Engineer: The target is a DUF732 domain-containing protein, with this sequence: MKPTMRAGLIVTAAIVLTTAAPAGTAAASEAGFLARLGVDYGYQLNAESIPAALEAGRILCDEMRAGTPRDKLTASVYQAIPGVTQDQAGGMVFAAHTELCPETGGFDAPV

The starting design is a 73-residue minibinder: DWSFLADKNEEELEALEKEFLAQIFENLRADAARAGTLTPEEVDEEIRIAKRLGKVFFRMKAREFKAAKRRRQ

Predicted complex (target, then binder):
Amino acid sequence: MKPTMRAGLIVTAAIVLTTAAPAGTAAASEAGFLARLGVDYGYQLNAESIPAALEAGRILCDEMRAGTPRDKLTASVYQAIPGVTQDQAGGMVFAAHTELCPETGGFDAPV
Amino acid sequence: DWSFLADKNEEELEALEKEFLAQIFENLRADAARAGTLTPEEVDEEIRIAKRLGKVFFRMKAREFKAAKRRRQ
């Protein structure tokens, strides 16, 4: 059971993670990545899952920089995380591209 | 349920991690065999990436439940 229709959590998490770092810095990008995961895709974020999510995002960006197709990455996330939905798996790849490595080309996520 | 990880030592966690990664391997091979659309090289690459991500997930779960155990003590 998850409170999927409760949007009221957005404000507090995003503000706390935003720092006064230079534009395009790791801290701002990481905060955006985590916010997408929690708010848009329903990942549970806590003291243990936050560093794991950031490490996963770095792995996904390393792969995208190496040219690995997003469909392959989505399949890998889906198999690696028990209980994740296909939407959550694709969302993580999209969030990593958009927030952590926007310089990687060829990504097209429908909105 | 992952709560059993709280009581495992480093050796046991390493063994359980290997079993978890082996399950990822078997699941991907079964899906590829069923679908018939990937070359062996493509299957191996998906497995490599999935195992990398699976290690991150498994280790996060181990930390989560060990932290929960410490809070109860």

Where do they meet?

Analyst: All structures and binding outcomes here come from computation, not measurement. The binder's third helix lies across the target's helices, with binder I49 and L53 against a nonpolar patch formed by target A56, I59, L73 and V77. Its second helix covers target Q79, A80 and P82. Each round edits the template, meaning the best design so far.

Engineer: What does A50K do?

Analyst: Predicted binding is much weaker. Binder A50, in the third helix, rests against target S76. Lysine also reaches target A80 and hydrogen-bonds to Q79, but binder L28 and D31 lose Q79, and binder E46 loses its backbone hydrogen bond to S76. The longer side chain probably crowds its neighbors.

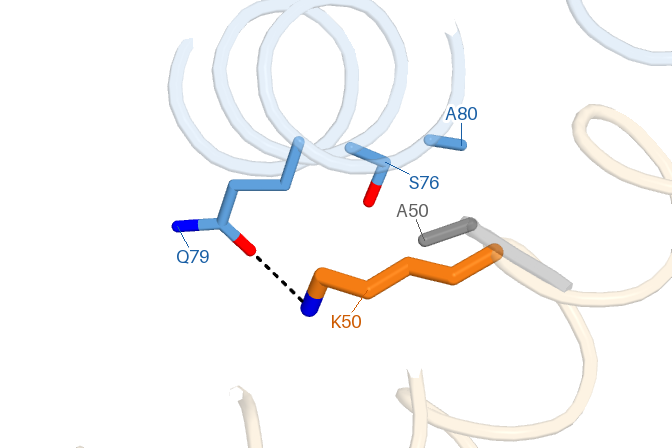
A50K is shown with the old side chain gray, the new one orange, and target S76, Q79 and A80 blue. These views use one predicted model apiece and draw its polar contacts as dashes; a bond that most other predictions lack is treated as absent in the text.

Engineer: And R52W, in the same helix?

Analyst: It is predicted to be tolerated, with no real gain, so the template stays. Tryptophan keeps the contact with target I59 and gives up the salt bridge to target E63, which suggests that bridge is dispensable.

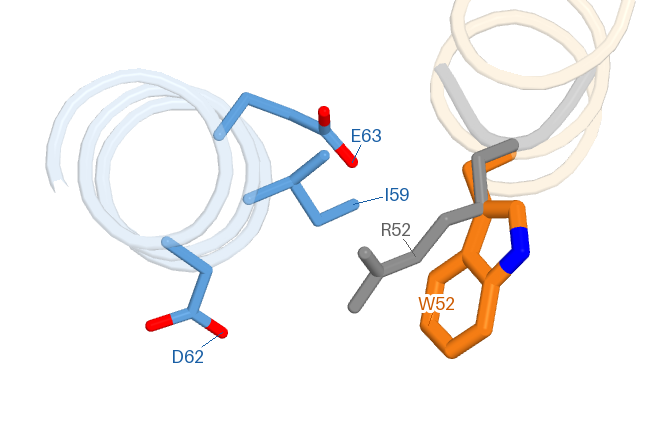
R52W is shown with target I59, D62 and E63.

Engineer: What about E45D with L53A?

Analyst: The calculation strongly disfavors the pair and gives no reliable placement for the binder. In the template, E45 lies near target E63 and K72, while L53 sits among target A56, I59, S76 and V77. Alanine may leave a hollow there, though the two effects cannot be separated.

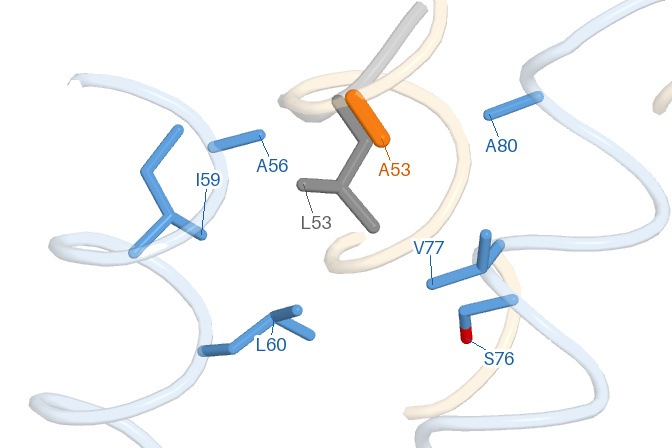
L53A is overlaid on the template's pose, beside target A56, I59, S76 and V77.

Engineer: How do R48H and R63M fare together?

Analyst: Predicted binding is about the same, and neither is kept. Histidine drops arginine's salt bridge to target E63, while binder position 63 only grazes target E48 before and after. Both positions seem peripheral.

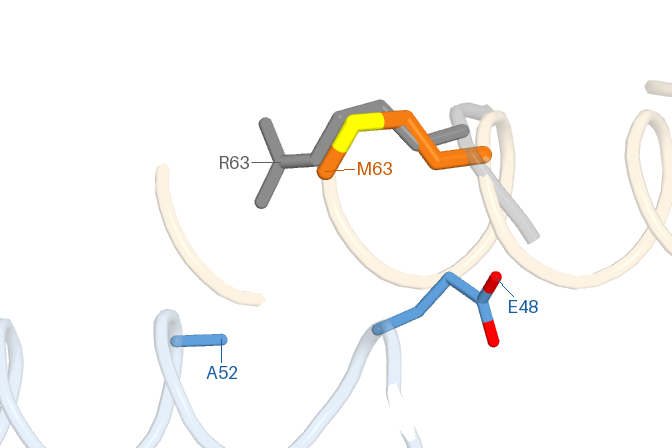
R63M appears beside target E48 and A52.

Engineer: F20D with A50T?

Analyst: That round is predicted to be very damaging. In the second helix, aspartate loses phenylalanine's contact with target P82. Threonine hydrogen-bonds to target S76 and reaches Q79 and A80, but binder D31 loses its bond to Q79. Lost packing and crowding could both contribute.

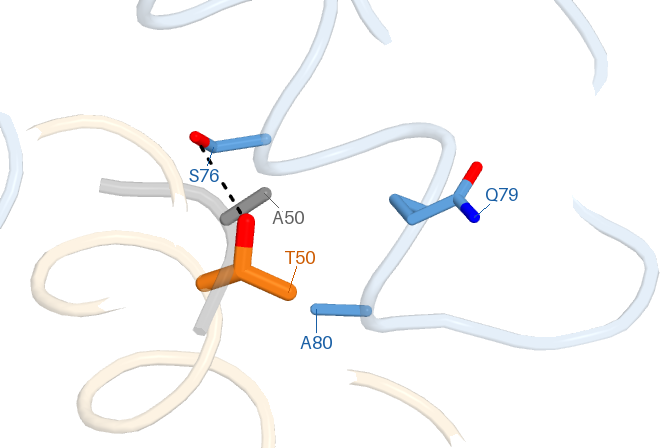
A50T is shown with target S76, Q79 and A80.

Engineer: What happens with F20I alone?

Analyst: Predicted binding is far weaker. Isoleucine fails to hold target P82, and binder D31's bond to target Q79 disappears too. Being nonpolar is apparently not enough, as reaching the proline may take a broad aromatic ring.

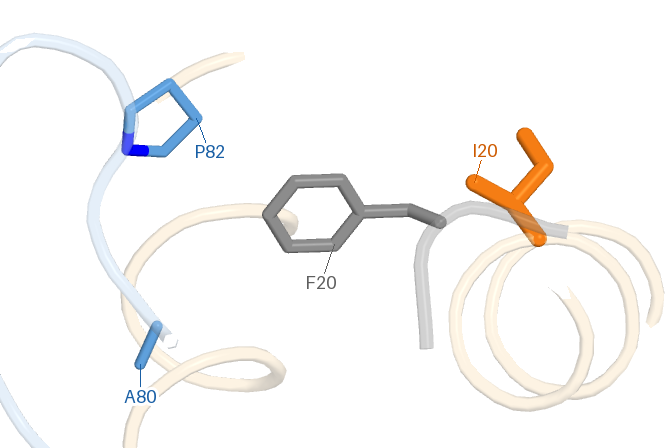
F20I appears with target A80 and P82.

Engineer: And G54Y, in the third helix?

Analyst: The calculation disfavors it. Glycine only brushes target A80. Tyrosine presses against it, but binder F20 loses target P82, so the added bulk seems to displace a more useful contact.

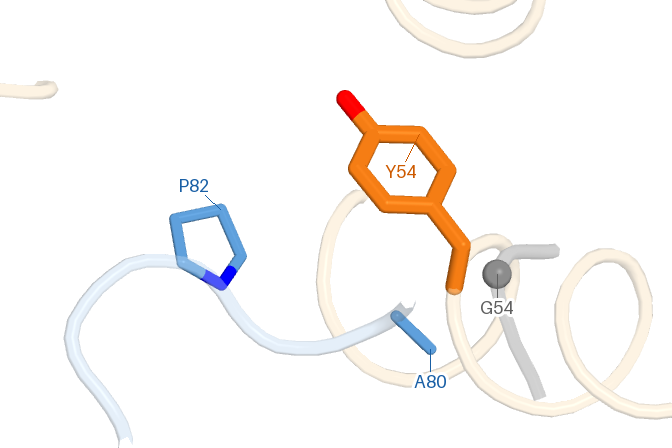
G54Y is shown beside target A80 and P82.

Engineer: What of R52I plus A67H?

Analyst: Predicted binding is weaker. Isoleucine keeps target I59 without the bridge to target E63, and histidine adds a hydrogen bond to target E48. Since R52W loses the same bridge harmlessly, the contacts don't explain this decline.

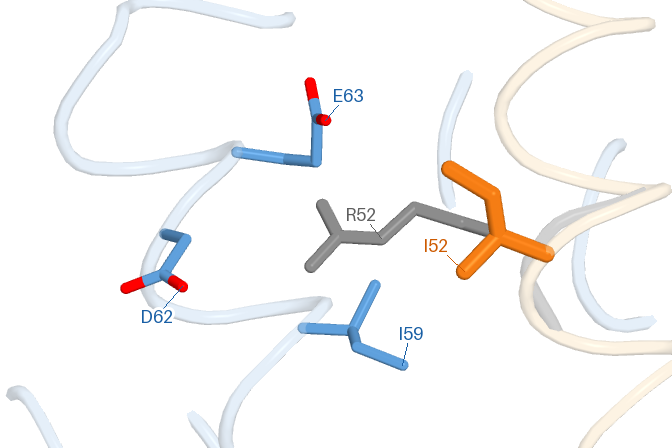
R52I appears with target I59, D62 and E63.

Engineer: W2N with A50L?

Analyst: The pair is heavily disfavored by the calculation. Binder position 2, in a loop, loses a faint contact with target P82. Leucine spreads from target S76 onto Q79 and A80, while binder F20, L28 and D31 lose their partners. This resembles A50K and again suggests crowding, although W2N may contribute.

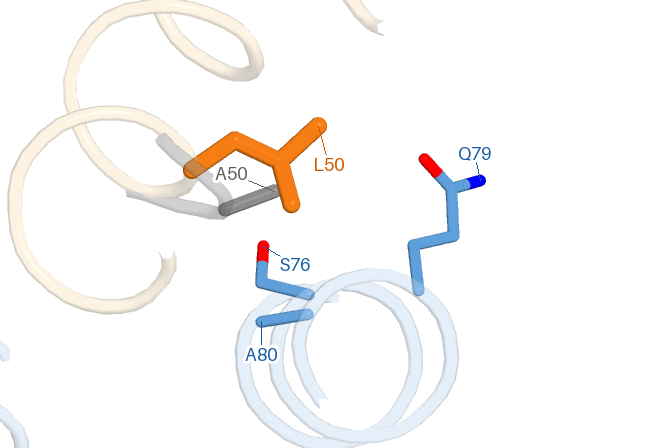
A50L is shown against target S76, Q79 and A80.

Engineer: How about I49M and R63E?

Analyst: Together they are predicted to be damaging. Methionine meets target E63, L73 and S76, just as isoleucine does, while the new glutamate lies close to target E48. Repulsion between those acids is plausible, but so is a cost from methionine's flexibility.

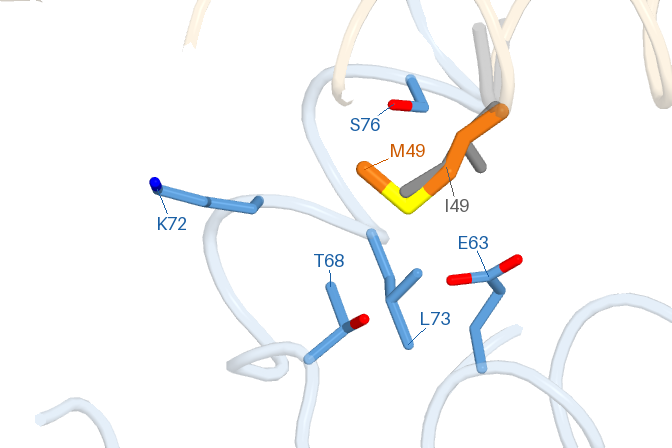
I49M appears among target E63, L73 and S76.

Engineer: What comes of E46I with F57H?

Analyst: Predicted binding is stronger, and this becomes the template. Isoleucine retains the contact with target K72 and the backbone hydrogen bond to S76, and adds packing against A75 and S76. Histidine keeps target I81 but loses P82. Binder I24, E42 and L53 also pick up target Q79, K72 and L60, respectively. The wider nonpolar contact at position 46 is a plausible cause, but this round cannot assign credit.

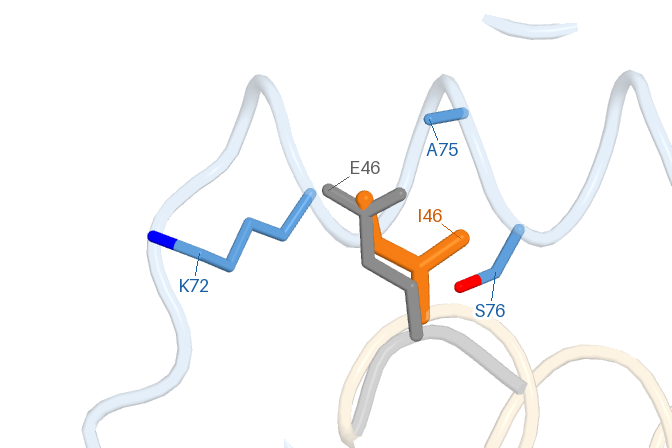
E46I is shown with target K72, A75 and S76.

Engineer: On that template, what does L28T do?

Analyst: The calculation favors it, so it is carried forward. Leucine in the second helix simply leans on target Q79, whereas threonine both touches and hydrogen-bonds to it. A small hydroxyl-bearing side chain appears to suit this polar partner.

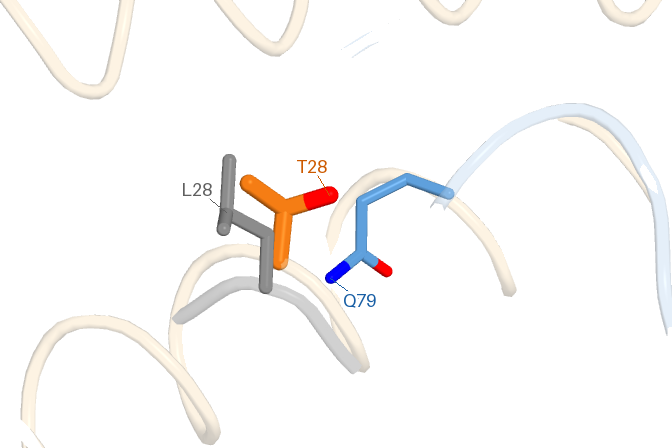
L28T appears beside target Q79.

Engineer: And T28N?

Analyst: Predicted binding is much weaker, so threonine stays. Asparagine still touches target Q79 but makes no hydrogen bond, and binder I46 loses its packing against target S76. The polar group's placement seems to matter more than polarity alone.

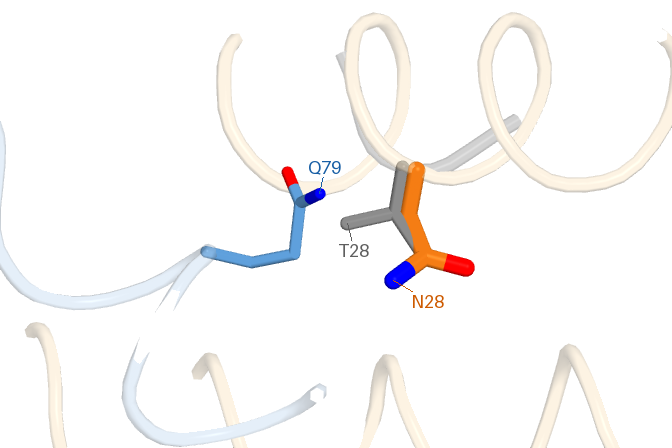
T28N is shown with target Q79.

Engineer: E42W together with L53T?

Analyst: They are predicted to be severely damaging, and the bound arrangement becomes uncertain. The template's E42 forms a salt bridge with target K72, and its L53 fills the nonpolar patch. As with L53A, shrinking that leucine is a likely problem, but again a second edit clouds the cause.

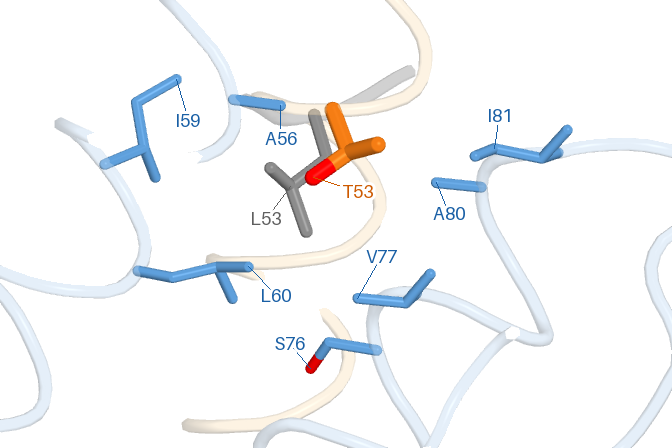
L53T is overlaid on the template's pose, among target A56, I59, L60, S76 and V77.

Engineer: What about I24Y and E64K?

Analyst: The calculation strongly disfavors them. Tyrosine stays against target Q79 and bonds to its backbone, while lysine keeps target E48 but loses the hydrogen bond to N46. Binder F20 loses target P82, binder D31 its hydrogen bond, and binder E42 its salt bridge. Tyrosine's bulk may shift the binder, though neither edit is isolated.

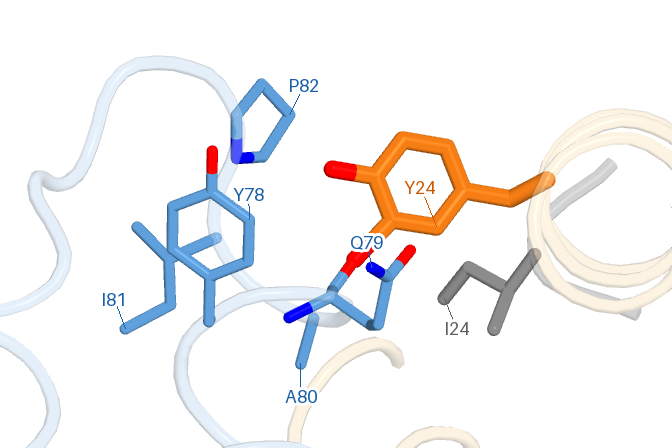
I24Y is shown near target Q79, A80 and P82, with the old binder overlaid on the new pose.

Engineer: How does G54N fare?

Analyst: Predicted binding is far weaker. Unlike glycine, asparagine sits firmly against target A80 and bonds to its backbone, yet binder F20 loses target P82 and binder T28 loses its bond to Q79. As with tyrosine, filling this space seems to unsettle the second helix.

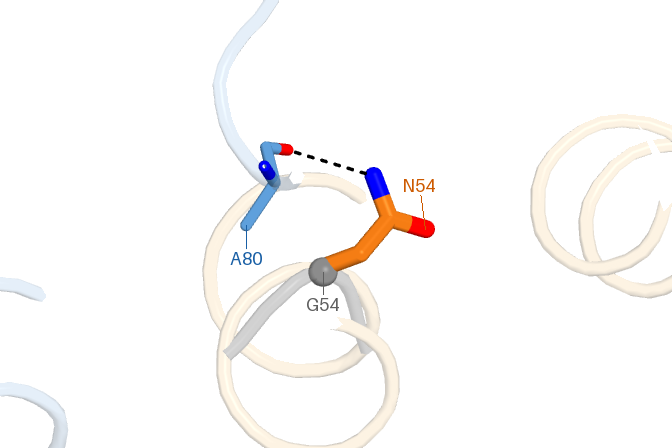
G54N appears beside target A80.

Engineer: D44E with H57F?

Analyst: Predicted binding is essentially unchanged, and the template stands. Neither acid at binder position 44 holds the target. Phenylalanine regains target P82 alongside I81, while binder E64 loses its bond to target N46. Either ring seems acceptable, which points tentatively to E46I for the earlier gain.

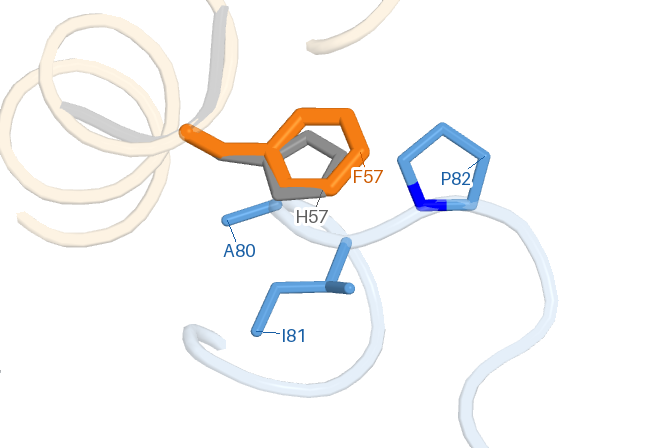
H57F is shown with target A80, I81 and P82.

Engineer: And D31E with R63A?

Analyst: The pair is predicted to be neutral and is not kept. Glutamate preserves the hydrogen bond to target Q79, and alanine rests against target E48, which arginine only skims. Either acid seems able to serve at binder position 31.

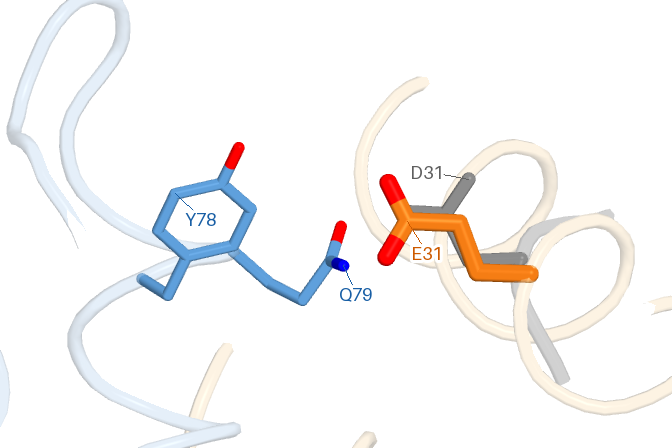
D31E appears with target Y78 and Q79.

Engineer: Which design comes out best overall?

Analyst: The one carrying L28T, E46I and F57H, with a confidently modelled interface and much stronger predicted binding than the start: DWSFLADKNEEELEALEKEFLAQIFENTRADAARAGTLTPEEVDEIIRIAKRLGKVHFRMKAREFKAAKRRRQ

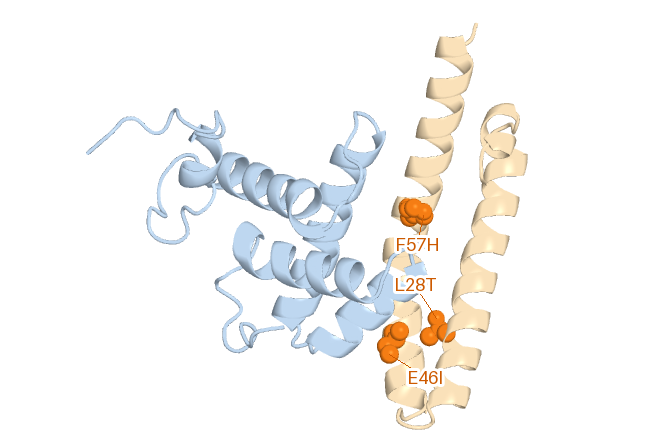
The final complex is shown with the target pale blue, the binder pale orange, and side chains that differ from the start as orange spheres.

Engineer: So what does this target want from a binder?

Analyst: The predictions favor a nonpolar face on the binder's third helix: I46 against target K72, A75 and S76, I49 against target L73, and L53 in the patch around target I59 and V77. On the second helix, they favor aromatic F20 against target P82, with T28 and an acid at 31 hydrogen-bonding to target Q79. Binder positions 48, 52, 57 and 63 allow some variety.

They also favor keeping binder A50 and G54 small. Shrinking binder L53, enlarging binder I24 and placing another acid beside target E48 all look risky, though that evidence comes from paired edits. Above all, they disfavor new contacts that cost the second helix its hold on target Q79 and P82.